The target was a TIGR02444 family protein from Gammaproteobacteria.

Target sequence: MCQGAHDATNRWDNPFWLYSLEQYKQPGCADFLLNAQDQYHLDINILLFIGWLSTQHKLFQPSASMDEIHNWQINNIRPIRQLRQRIKLLTKGPFYEACKQLELTGEQAQQALLFQVSKDWPTSRLSGYEVFESSIKRYLGEAKIINKEGWLQALYQHLQP

Starting minibinder: DDDEEEEEIIFEFDELEEIFRELLKLIKRFFRFVKKRKGDDDGEGSPPMKKLKKIKKVVKKALKEFLKRRKKVEEEEED

Folding the sequences together gives this model.
């Protein structure tokens, strides 16, 4: 049996999506996340997810379900971004705006997938920062950026409500 | 006759047609994604379905106008 009206009404405007919208508006947060994406090729949605999970005291779990999210990125998000960039060079106006809205819809769909897979993850007794730090290490392993002085603390600060 | 303006127009038409068709393919995927995960009572009125329908309408209108413009250019070249 499919989920009832409760899951359907919350799937698209779920707590993780609402958190992401609010945090992205905070001063300096978007610039910090864009820098992480541009300089270190990090996925902004995964960083936001780890931040949101820390407020829920849940450790990030890279699992088989994350392959589906990766496939969504490859098959849908990346093509939309490439098309939007090409359109930006050709025209602006309602068509370009429709492409931007499609990209945003694709991002929201990705966050709905992340929210759904995380619903039954166990909570941790670790502090919010300890959960966050552990989750980032699971995501990035021994990447150089983790050792950059102050970077983890700054990222955590931008991702706190 | 080396008309660079007509060459640019033809190039833009081919690239735009490719973009329209890829966008419609992606929109079709998004409709399937939303329908697959909506449950029994999340019909055509749901917010994501309304948003996708609006996007689809804009893209289809743009494609229709593009095809009219392309046909007009082709008729002028035949004359």
């Amino acid at each position: 049996m499919c989920q009832g009206a409760h899951d359907a009404t919350n799937r698209w405007d779920n707590p993780f999506w609402l958190y992401s919208l609010e945090q992205y508006k905070q001063p300096g947060c978007a610039d910090f996340l864009l820098n992480a994406q541009d300089q270190y090729h990090l996925d902004i949605n995964i960083l936001l997810f780890i931040g949101w999970l820390s407020t829920q005291h849940k450790l990030f779990q890279p699992s088989a379900s994350m392959d589906e999210i990766h496939n969504w990125q490859i098959n849908n998000i990346r093509p939309i971004r490439q098309l939007r960039q090409r359109i930006k060079l050709l025209t602006k106006g309602p068509f370009y705006e429709a492409c931007k809205q499609l990209e945003l819809t694709g991002e929201q769909a990705q966050q709905a997938l992340l929210f759904q897979v995380s619903k039954d993850w166990p909570t941790s007794r670790l502090s919010g920062y300890e959960v966050f730090e552990s989750s980032i290490k699971r995501y990035l392993g021994e990447a150089k950026i983790i050792n950059k002085e102050g970077w983890l603390q700054a990222l955590y600060q931008h991702l706190q409500p | 006759d080396d008309d660079e303006e007509e060459e640019e127009i033809i190039f833009e038409f081919d690239e735009l047609e490719e973009i329209f068709r890829e966008l419609l393919k992606l929109i079709k995927r998004f409709f399937r994604f939303v329908k697959k995960r909506k449950g029994d009572d999340d019909g055509e009125g749901s917010p994501p379905m309304k948003k996708l329908k609006k996007i689809k309408k804009v893209v289809k209108k743009a494609l229709k106008e593009f095809l009219k413009r392309r046909k007009k250019v082709e008729e002028e070249e035949e004359d």

Every structure and every effect on binding described here was computed, and none was measured.

We began by altering the binder's Ile55 to Gln, and its predicted grip on the target loosened. From the binder's second helix, isoleucine had rested against the target's Gln101 and Leu102. Glutamine only grazed Ala98 and Gln101, and the binder's Leu52 lost touch with the target's Thr105. A polar amide was probably a poor partner for the greasy Leu102, and we kept isoleucine.

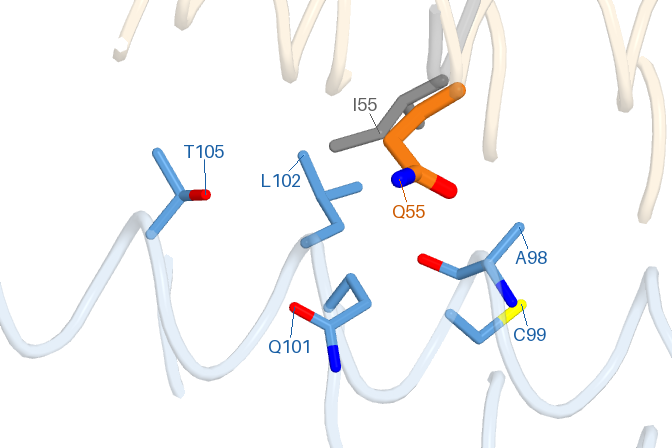
Ile55 to Gln near the target's Ala98, Gln101 and Leu102, with the old side chain gray, the new one orange and target residues blue. These views use one predicted model apiece and draw its polar contacts as dashes; the discussion ignores those that don't recur across predictions.

The next edit, Glu12 to Leu, was classed as neutral for predicted affinity. Glutamate had made no lasting contact from the binder's first helix, and leucine merely brushed the target's Leu90. So light a touch apparently counted for little, and the working design stayed as it was.

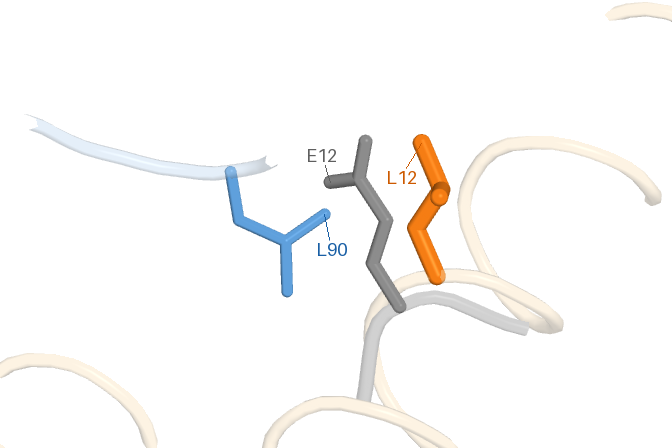
Glu12 to Leu beside the target's Leu90.

For Lys51 to Tyr, the takeaway was that predicted binding deteriorated. Lysine had lightly touched the target's Gln101, Leu104, Thr105 and Gln108. With tyrosine, the complex could not be placed reliably, so we had no new contacts to interpret. A rigid ring may have suited this mostly polar spot less well than a flexible, charged chain. Lysine stayed.

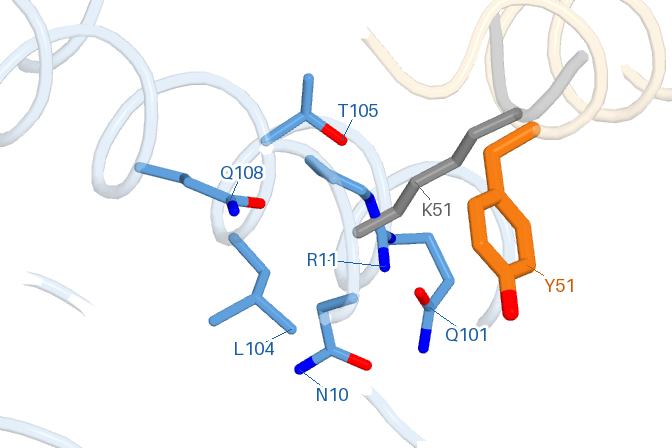
Lys51 to Tyr near the target's Gln101, Leu104, Thr105 and Gln108.

Changing Pro48 to Met greatly stabilized the modelled complex. Proline, in the binder's second helix, had reached only the target's Trp12. Methionine held that contact and extended to Thr105 and Gln108, so its long, pliable side chain plausibly filled space that proline left empty.

The first helix adjusted too. The binder's Leu23 gained the target's Leu102, and its Phe30 traded the target's Asn76 and Ile80 for Ala109. The Met48 variant became the working design.

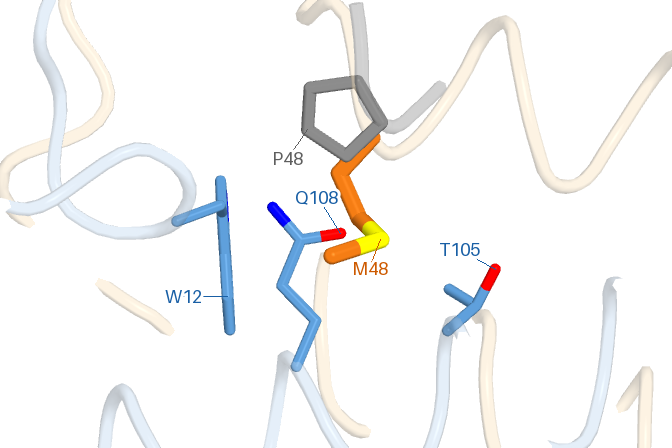
Pro48 to Met with the target's Trp12, Thr105 and Gln108.

Once we changed Leu23 to Lys, the predicted interaction weakened sharply. Leucine had sat in the middle of the first helix, among the target's Leu83, Phe95 and Leu102. Lysine lay against Pro79 and Ile80 instead, and the whole binder shifted. Its Ile19 left the target's Arg86 and Ile87, and its Glu18 lost a salt bridge to Arg86. Burying a charge among hydrophobic side chains is costly, which likely drove the rearrangement. We kept leucine.

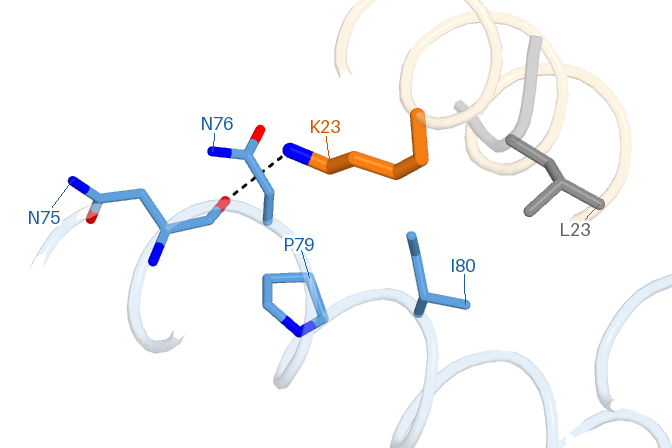
Leu23 to Lys near the target's Pro79 and Ile80, with the old binder laid onto the new pose.

We then altered Glu12 to Ile, and the predicted grip remained about the same. In the working design, glutamate just grazed the target's Leu90, while isoleucine found no regular partner. As with leucine, a hydrophobic side chain seemed to have little to work with here, and the edit was dropped.

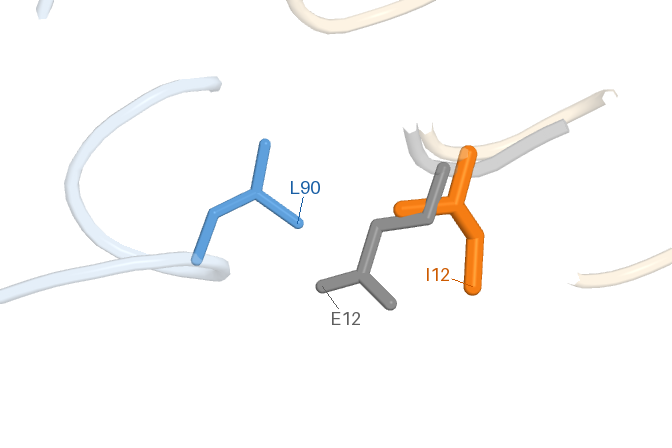
Glu12 to Ile near the target's Leu90.

Leu26 to Ile also fell in the neutral class for predicted affinity. Both side chains lay against the target's Pro79 and Ile80. Nearby, the binder's Arg29 gained a hydrogen bond to the target's Asn76, and its Phe30 regained Asn76 and Ile80, but contacts with Leu102 and Ala109 slipped. Those trades may have cancelled out, and Leu26 remained.

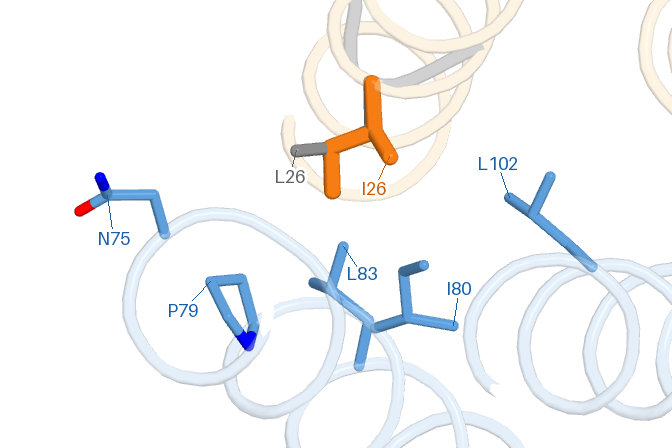
Leu26 to Ile with the target's Pro79, Ile80 and Leu83.

With Asp41 to Ile, the message was that predicted binding held steady. Aspartate, in the loop between the binder's helices, had no persistent contact. Isoleucine reached the target's Ala109, Ala112 and Leu113, although the binder's Val34 lost the target's Trp12 amid other small rearrangements. New hydrophobic contacts were evidently no guarantee of a gain, and we left the loop alone.

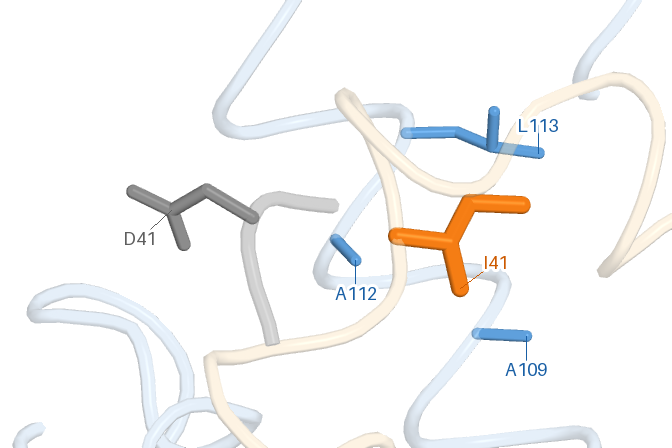
Asp41 to Ile by the target's Ala109, Ala112 and Leu113, with the old binder laid onto the new pose.

Changing Arg37 to Phe destabilized the modelled complex. At the end of the first helix, arginine had leaned on the target's Arg11 and Trp12 and formed a salt bridge with Glu68. Phenylalanine kept the first two contacts, added Ala112, Leu113 and Gln116, and removed a positive charge from beside Arg11. However, it could not pair with Glu68, and that loss seemed to outweigh the rest. Arginine stayed.

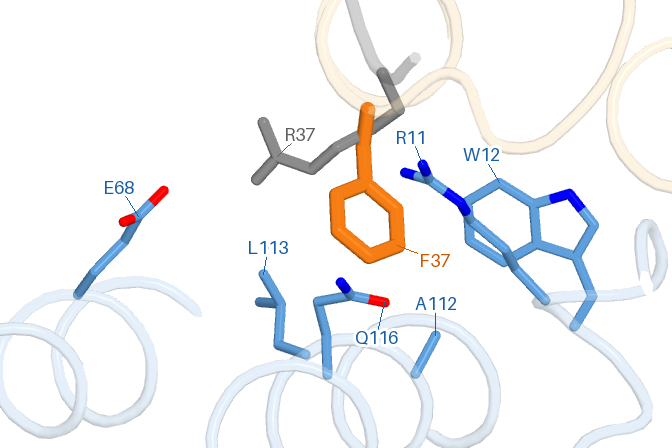
Arg37 to Phe among the target's Arg11, Trp12, Glu68 and Leu113.

After we introduced Lys38 to Ser, the predicted interaction persisted much as before. This binder loop residue went from skimming the target's Arg11 to skimming Trp12. Neither touch appeared to matter much, and the working design kept its lysine.

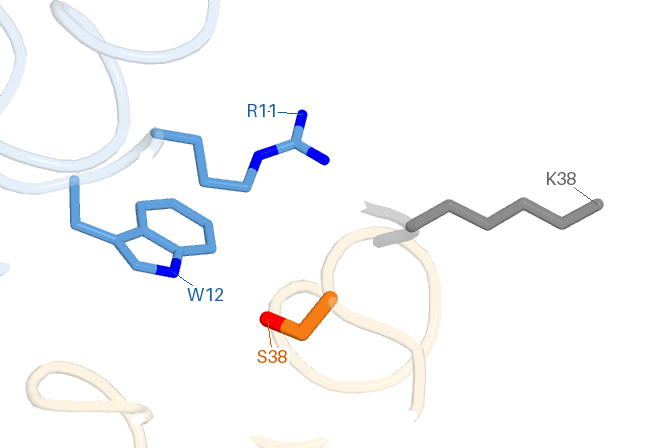
Lys38 to Ser near the target's Arg11 and Trp12.

Next we altered Ile55 to Phe, and the predicted grip loosened greatly. Isoleucine had fitted against the target's Ala98, Gln101 and Leu102. The ring kept Gln101 and Leu102 but exchanged Ala98 for Thr105, a modest change that did not by itself explain so large a drop. Taken with glutamine, it suggested that this position needed a compact shape as well as hydrophobic character. Ile55 remained.

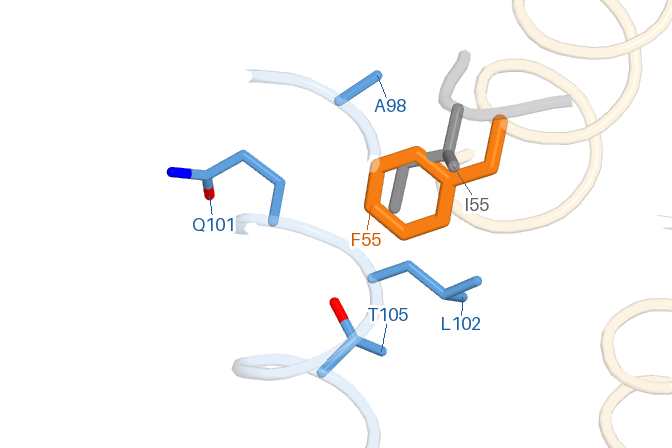
Ile55 to Phe with the target's Ala98, Gln101, Leu102 and Thr105.

Lys51 to Gln was classed as reducing predicted affinity. In the working design, lysine now lay along the target's Thr105 and donated a hydrogen bond to Gln108. Glutamine kept Thr105 but bonded to Gln101 instead. One hydrogen bond was apparently not as good as another, or lysine's reach and charge mattered in themselves. We retained lysine.

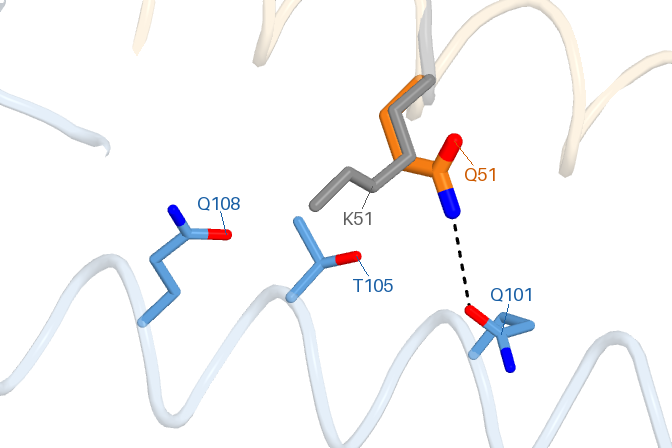
Lys51 to Gln with the target's Gln101, Thr105 and Gln108.

The takeaway for Phe30 to Trp was that predicted binding hardly moved. Phenylalanine had nestled among the target's Trp72, Leu102, Thr105, Gly106 and Ala109. Tryptophan gave up Ala109, added Ile80 and hydrogen-bonded to Asn76, while the binder's Leu23 and Leu26 lost the target's Leu102 and Pro79, respectively. The site seemed to accept a larger ring at some cost to its neighbours, and Phe30 stayed.

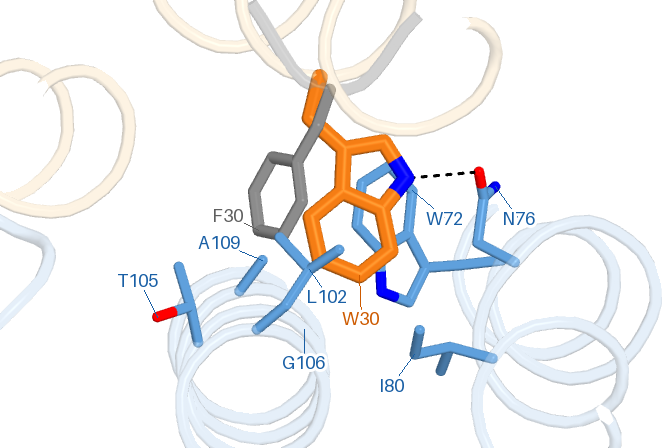
Phe30 to Trp among the target's Trp72, Asn76, Ile80, Leu102 and Ala109.

Changing Leu23 to Ile stabilized the modelled complex. Isoleucine preserved leucine's contacts with the target's Leu83, Phe95 and Leu102 and also reached Cys99. The two residues are the same size, so the gain probably came from shape, with a branch nearer the backbone fitting this hydrophobic hollow more closely. We carried Ile23 into the working design alongside Met48.

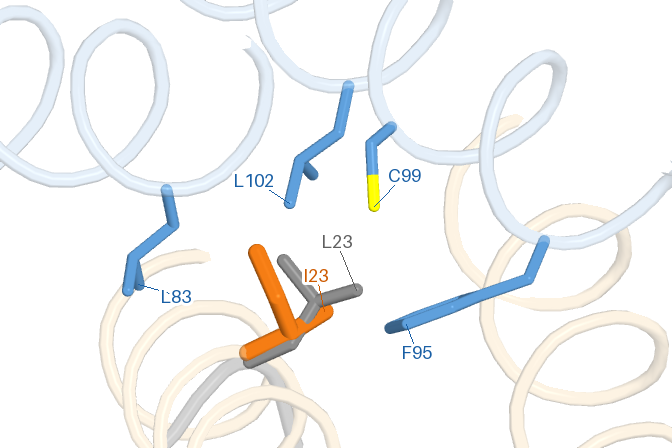
Leu23 to Ile with the target's Leu83, Phe95, Cys99 and Leu102.

Once Lys51 to Glu was introduced, the predicted interaction weakened. Glutamate still touched the target's Thr105, but the hydrogen bond to Gln108 disappeared. Further off, the binder's Phe33 lost the target's Trp12 and Ala109, and its Arg37 lost a backbone hydrogen bond to the target's Arg11. Tyrosine, glutamine and glutamate had all fallen short, which pointed to a preference for a long, positively charged side chain. Lysine stayed again.

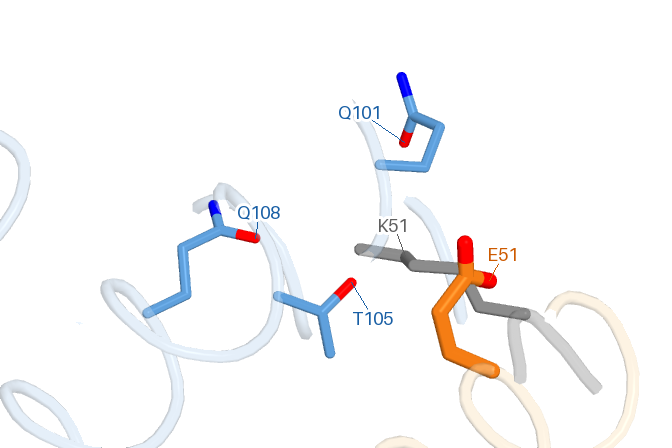
Lys51 to Glu with the target's Gln101, Thr105 and Gln108.

We altered Arg37 to Lys, and the predicted grip was essentially kept. Lysine gave up the backbone hydrogen bond to the target's Arg11 and the contact with Leu113, and it settled against Trp12. It preserved the salt bridge with Glu68, which phenylalanine had lost, so the charge pair looked like this position's main contribution. With nothing gained, we kept arginine.

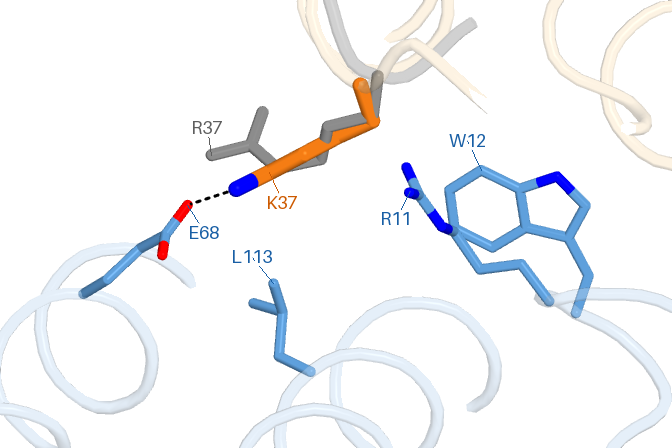
Arg37 to Lys with the target's Arg11, Trp12, Glu68 and Leu113.

Leu52 to Gln was classed as strongly reducing predicted affinity. Leucine, on the second helix, had only skimmed the target's Leu102 and Thr105. Glutamine made a hydrogen bond to Thr105, but the binder's Phe30 lost the target's Leu102, and its Phe33 lost Ala109. Perhaps leucine had been supporting those rings from within the binder, a job poorly suited to a polar side chain. We kept Leu52.

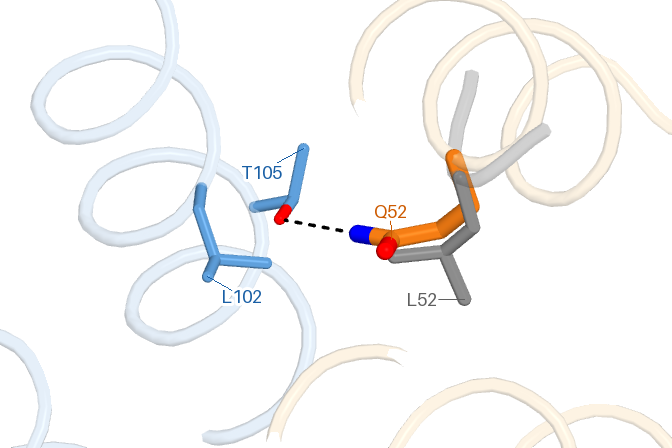
Leu52 to Gln near the target's Leu102 and Thr105.

For Glu76 to Leu, predicted binding held steady. This position lay at the far end of the second helix, where neither side chain had any lasting contact with the target. The edit was not carried forward.

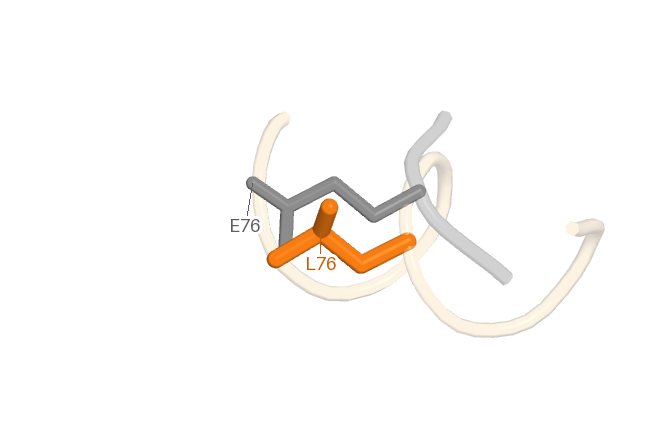
Glu76 to Leu, with no target residue close enough to be drawn.

The best design overall therefore carried Pro48 to Met and Leu23 to Ile. It was predicted to bind far better than the start, with a confidently modelled interface.

Final minibinder: DDDEEEEEIIFEFDELEEIFREILKLIKRFFRFVKKRKGDDDGEGSPMMKKLKKIKKVVKKALKEFLKRRKKVEEEEED

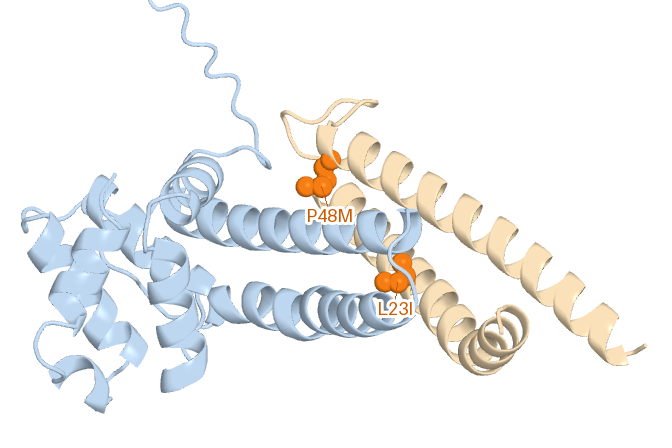
The whole final complex, with the target pale blue, the binder pale orange and the side chains that differ from the start as orange spheres.

So what did this target want from a binder? The predictions favored a hydrophobic stripe along the first helix. The binder's Ile19, Ile23, Leu26 and Ile27 covered the target surface around Ile80, Leu83, Phe95 and Leu102, with isoleucine preferred at position 23. The binder's Phe30 and Phe33 continued the stripe over the target's Trp72 and Ala109. Charge pairs flanked it, with the binder's Glu15 and Glu18 meeting the target's Arg86, and arginine or lysine at binder position 37 meeting the target's Glu68.

On the second helix, the predictions favored methionine at position 48 to span the target's Trp12, Thr105 and Gln108, lysine at 51 to reach Gln108, and aliphatic side chains at 52 and 55. They argued against a charge at binder position 23, a polar amide at 52 or 55, a bulky ring at 37 or 55, and giving up Lys51. The edits tried at binder positions 12, 38, 41 and 76 made little difference. The predicted gains came from fitting hydrophobic side chains more closely where the two proteins already met.